# A nanobody against a yeast ADF-H domain

The target was an ADF-H (actin-depolymerizing factor homology) domain-containing protein from the yeast family Pichiaceae. The site was a helix with neighbouring loops and part of a strand.

Target sequence: MSQSICKIPSTTKQQLRKFRLTPIKQSTTTIPTQLYKIDKEQELQLDESLDLENFDDLAEELPDNSPCYILMNYGYTKPDGRFVSPLVGIYWRPDTARGEAKMLYAGAVELFKKEVGCNMWLECSDEDEIPDLKAEIEK

Starting nanobody: EVQLVESGGGLVQPGRSLTLSCAASGFPVNTMFMGWYRQAPGKQRELVAAIDGDYPFYADSVKGRFTISRDNAKNSIYLQMNSLRPEDTALYYCAALDVRTGNLYWGQGTQVTVSS

Numbering runs sequentially along each chain, without an antibody scheme. All structures and binding effects here came from computation, not experiment.

Initially, binder F33 and L97 covered G99, K102, M103 and A106 of the target helix between them. The third binding loop, CDR3, reached target R93, while the framework met the target's N-terminal loop. Each mutant was built on the working design, the best so far, and all substitutions were in the binder.

## 1. G102A/L104R

G102A/L104R left the predicted hold looser than the starting design's. In CDR3, L104 had rested against target A106, and G102 had grazed target R93 and A106. Arginine may have suited that nonpolar contact poorly, but the mutant could not be placed reliably on the target.

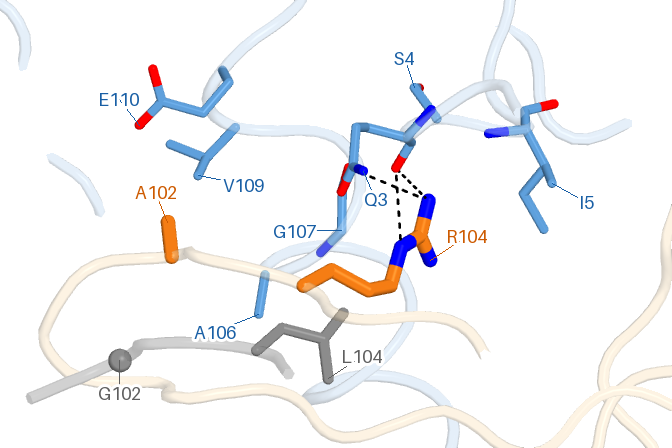
G102A/L104R near target I5, A106, G107 and E110, with old side chains gray, new ones orange and target residues blue. Dashes in these pictures mark polar contacts in a single prediction; only those that persist from model to model count as bonds in the text.

## 2. G35E/T101D/L104T

On this prediction, G35E/T101D/L104T made binding weaker. No clear binding arrangement emerged. Possible costs included a charge at CDR1 position 35 beside target M103, an aspartate near the like-charged target E123, and less nonpolar surface against target A106.

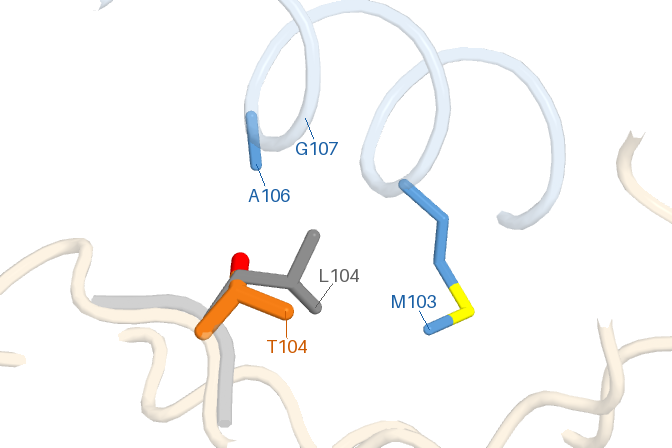
L104T, overlaid on the earlier pose, beside target M103, A106 and G107.

## 3. F33Q/F57S/A95F

The computed estimate was that F33Q/F57S/A95F weakened binding. F33 in CDR1 had lain across target G99, K102 and M103. The new contacts were uncertain, but glutamine plausibly covered this patch less well, and phenylalanine at 95 may have crowded target M103.

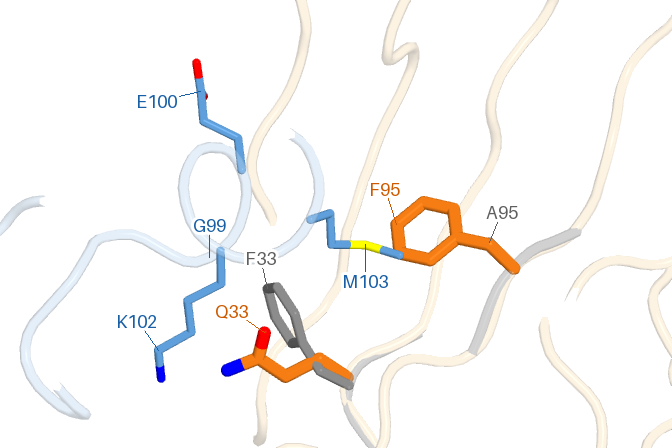
F33Q/A95F, overlaid on the earlier pose, with target G99, E100, K102 and M103.

## 4. M34W/L97D/T101W

Carrying M34W/L97D/T101W, the binder was predicted to bind worse than the working design. L97 in CDR3 had nestled among target K102, M103 and A106, where burying aspartate would probably be costly. Without a dependable structure, the two bulky tryptophans remained suspects too.

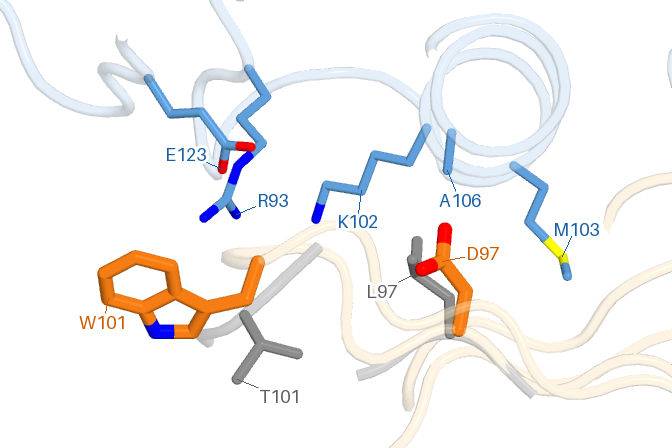
L97D/T101W, overlaid on the earlier pose, with target R93, K102, M103, A106 and E123.

## 5. G35A/A95L/L104W

Judged against the working design, the G35A/A95L/L104W mutant's modelled hold was looser. Each substitution added bulk near target M103 or A106. Its placement was unresolved, but the result suggested limited room even for nonpolar groups. The starting sequence remained the working design.

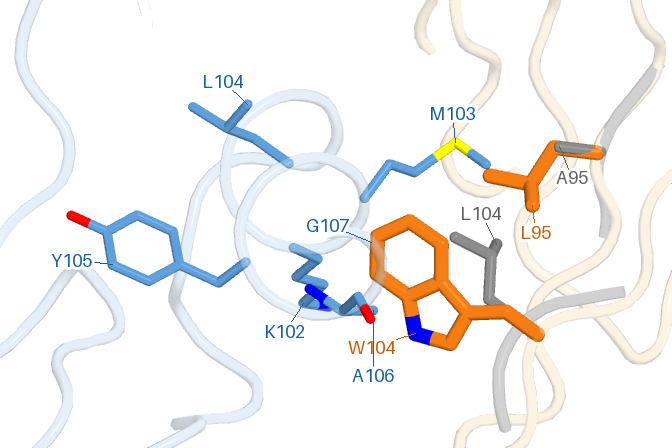
A95L/L104W, overlaid on the earlier pose, along target K102 through G107.

## 6. Y55H/F57A

Y55H/F57A left the predicted hold tighter, and this mutant became the working design. In CDR2, F57 had only brushed target E100, whereas A57 settled against it, as did binder A50. Removing the ring may have let this surface approach the helix.

Position 55 made no steady contact before or after, although its contribution was not isolated. Elsewhere, binder Y37 lost contact with target M103, and binder R45 lost its hydrogen bond to target Q3.

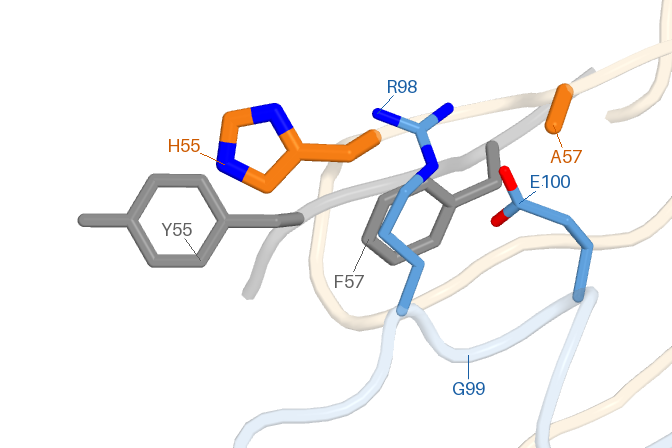
Y55H/F57A with target R98, G99 and E100.

## 7. L97S/R100Y

By the calculation, L97S/R100Y made binding much weaker, leaving no trustworthy model of the complex. R100 had only skimmed target R93 in the working design, whereas L97 had pressed against target K102, M103 and A106. Losing that leucine seemed the likelier cause.

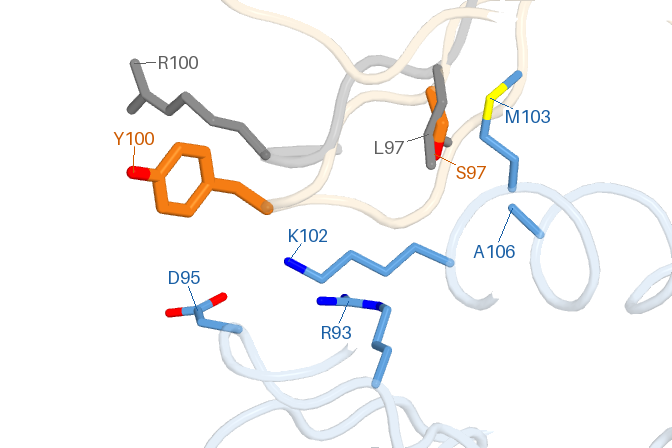
L97S/R100Y with target R93, D95, K102, M103 and A106.

## 8. F33T/D52R/G102N

F33T/D52R/G102N was expected to weaken binding greatly. D52 in CDR2 had hydrogen-bonded to the backbone of target G99, a residue that binder F33 also covered. A long arginine and a small polar threonine may have spoiled this close fit, though their contacts could not be established.

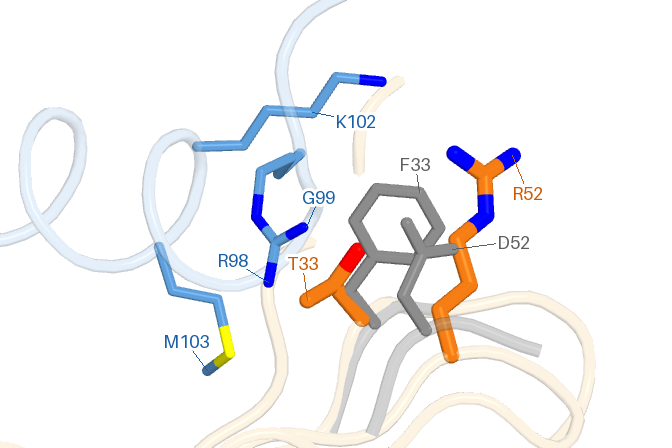
F33T/D52R, overlaid on the earlier pose, with target R98, G99, K102 and M103.

## 9. D52Y/V99D/L104K

With D52Y/V99D/L104K, the binder was predicted to bind far worse than the working design. Its orientation was uncertain. Tyrosine may have crowded target G99, while charges replaced nonpolar side chains near target R93 and A106.

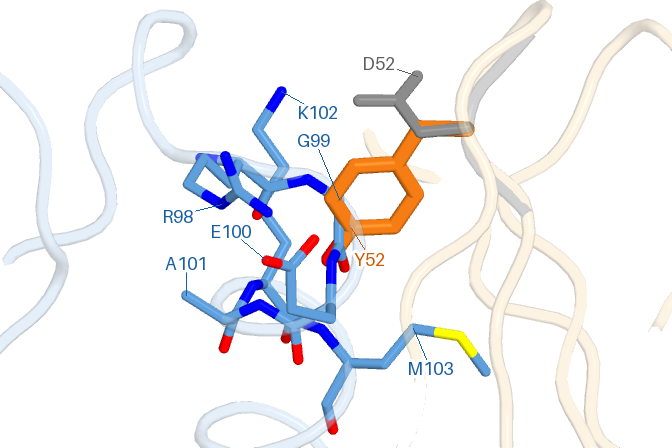
D52Y, overlaid on the earlier pose, along target R98 through M103.

## 10. F33Y/G35Q/L97Y

Compared with the working design, the F33Y/G35Q/L97Y mutant's computed hold was far looser. All three original residues had bordered target M103, and all became larger and more polar. Crowding or buried polar groups could explain the loss, but no reliable structure showed either.

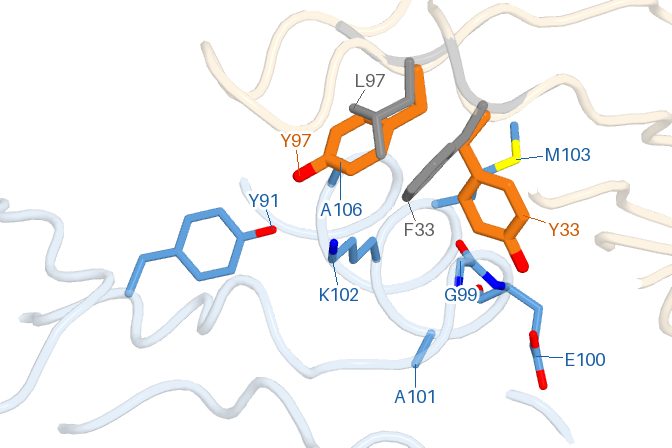
F33Y/L97Y, overlaid on the earlier pose, with target G99, K102, M103 and A106.

## 11. F33Q/A50N/D52F

F33Q/A50N/D52F left the modelled hold much looser, with no well-defined complex. Binder A50 had sat against target E100, and binder F33 and D52 against target G99. Enlarging both CDR2 residues while making position 33 polar probably disturbed the fit along this end of the helix.

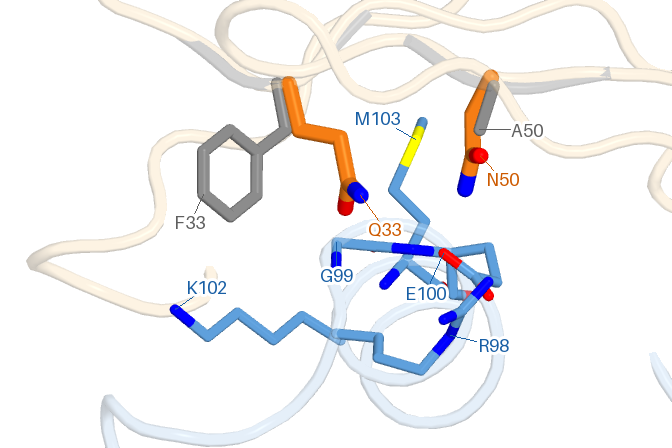
F33Q/A50N, overlaid on the earlier pose, with target G99, E100, K102 and M103.

## 12. V99L/R100Q

On this prediction, V99L/R100Q made binding far weaker. Binder V99 had formed a backbone hydrogen bond with target R93, which binder R100 touched only lightly. These contacts did not explain so large a loss, and the new ones were unresolved.

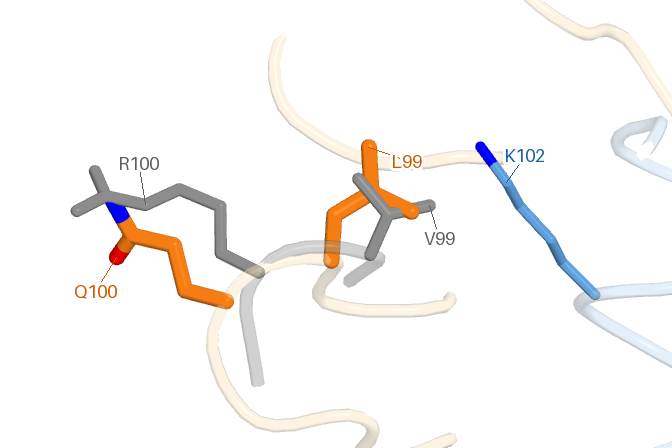
V99L/R100Q with target K102.

## 13. M34W/G35P/L97F

The estimate was that M34W/G35P/L97F sharply weakened binding. M34 and G35 had grazed target M103, and L97 had lain firmly against it. The mutant found no convincing placement, perhaps because proline distorted the backbone or the aromatic rings lacked room.

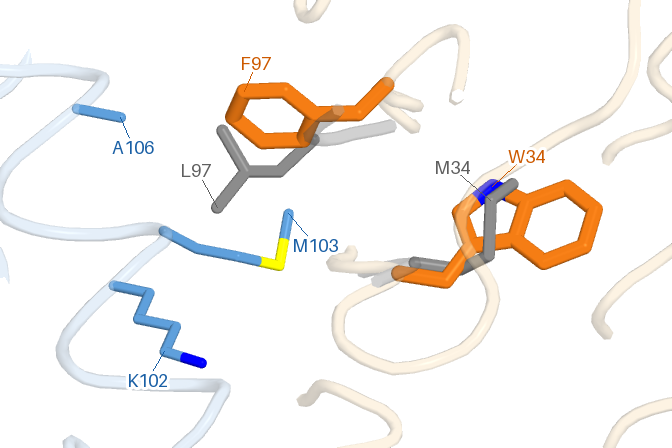
M34W/L97F, overlaid on the earlier pose, with target K102, M103 and A106.

## 14. N30S/A57S/D98N

Carrying N30S/A57S/D98N, the binder was computed to bind worse than the working design. Where A57 had leaned on target E100, S57 hydrogen-bonded to it. Positions 30 and 98 had no steady contacts in either version.

Binder Y37 regained target M103 and binder R45 made a backbone hydrogen bond with target Q42, but binder F33 lost target M103. New hydrogen bonds need not bring a net gain, since they replace bonds to water.

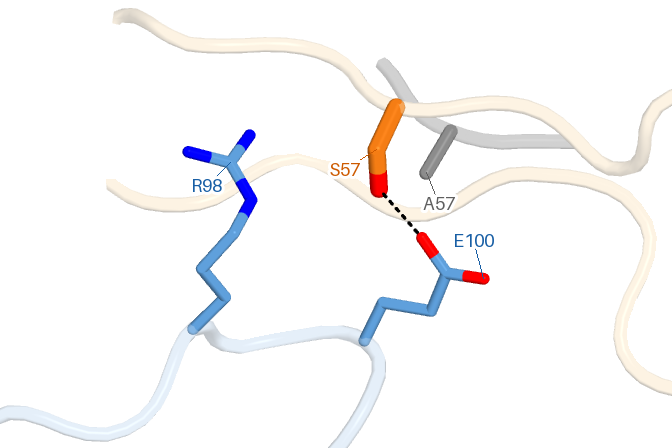
A57S with target R98 and E100.

## 15. F33Q/L104Q

Judged against the working design, the F33Q/L104Q mutant's predicted hold was far looser. No dependable arrangement was found. Binder L104 had been only lightly engaged with the helix, so losing F33's cover over target G99, K102 and M103 was the more plausible cause.

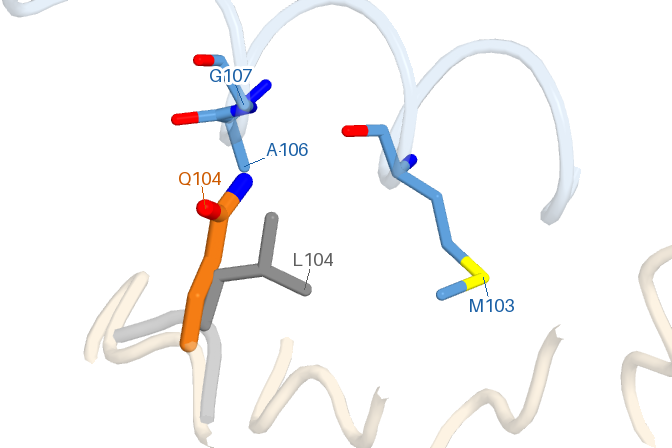
L104Q, overlaid on the earlier pose, with target M103, A106 and G107.

## 16. F33I/V99F/R100Y

F33I/V99F/R100Y left the predicted hold far tighter, and all three substitutions were kept. I33 preserved the contacts with target G99, K102 and M103, so a ring was unnecessary there. F99 retained the backbone hydrogen bond to target R93 and added packing against target R93, D95 and K102, while Y100 merely grazed target R93.

Binder Y37 and L47 also gained contact with target M103, although binder D52 lost its hydrogen bond to target G99. The broad ring of F99 offered a plausible explanation for the gain, but no mutant isolated it.

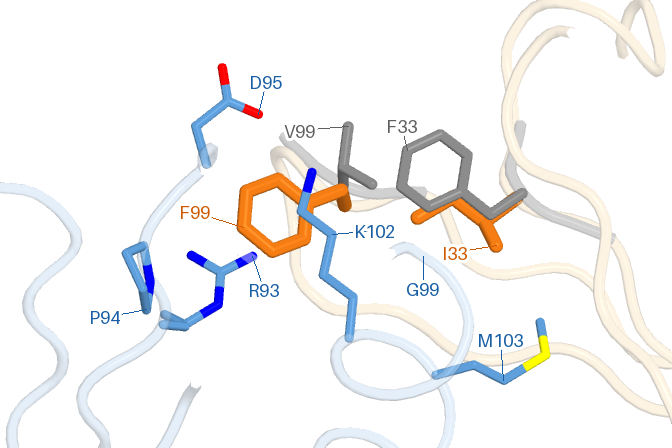
F33I/V99F with target R93, D95, G99, K102 and M103.

## What the predictions favored

The best design carried F33I/Y55H/F57A/V99F/R100Y and was predicted to bind far better than the start.

Final sequence: EVQLVESGGGLVQPGRSLTLSCAASGFPVNTMIMGWYRQAPGKQRELVAAIDGDHPAYADSVKGRFTISRDNAKNSIYLQMNSLRPEDTALYYCAALDFYTGNLYWGQGTQVTVSS

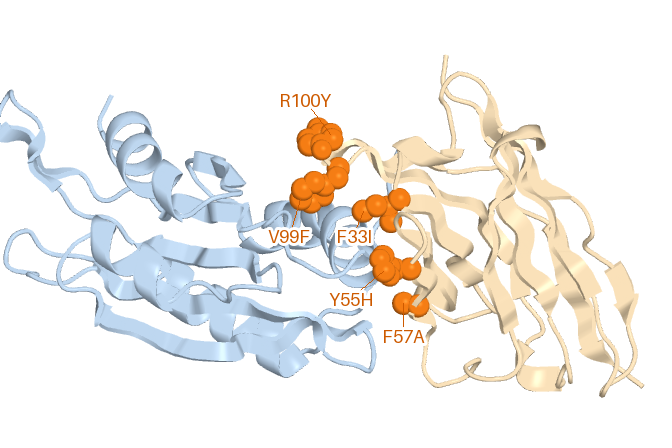
The final complex, with the target pale blue, the binder pale orange and side chains differing from the start as orange spheres.

The predictions favored nonpolar cover over target K102 and M103, supplied by binder I33 and L97, with an aromatic F99 reaching target R93 and D95. Facing target E100, they favored small side chains, binder A50 and A57. The framework contributed too: Y37 and L47 met the helix, while Q44 and R45 held the target's N-terminal loop.

Because substitutions always came in groups, the warnings remained inferences. The predictions disfavored polar replacements at binder positions 33, 97 and 104, aromatic rings at 97, and added bulk at 34, 35, 50, 52 and 95, where the binder already lay close to the helix.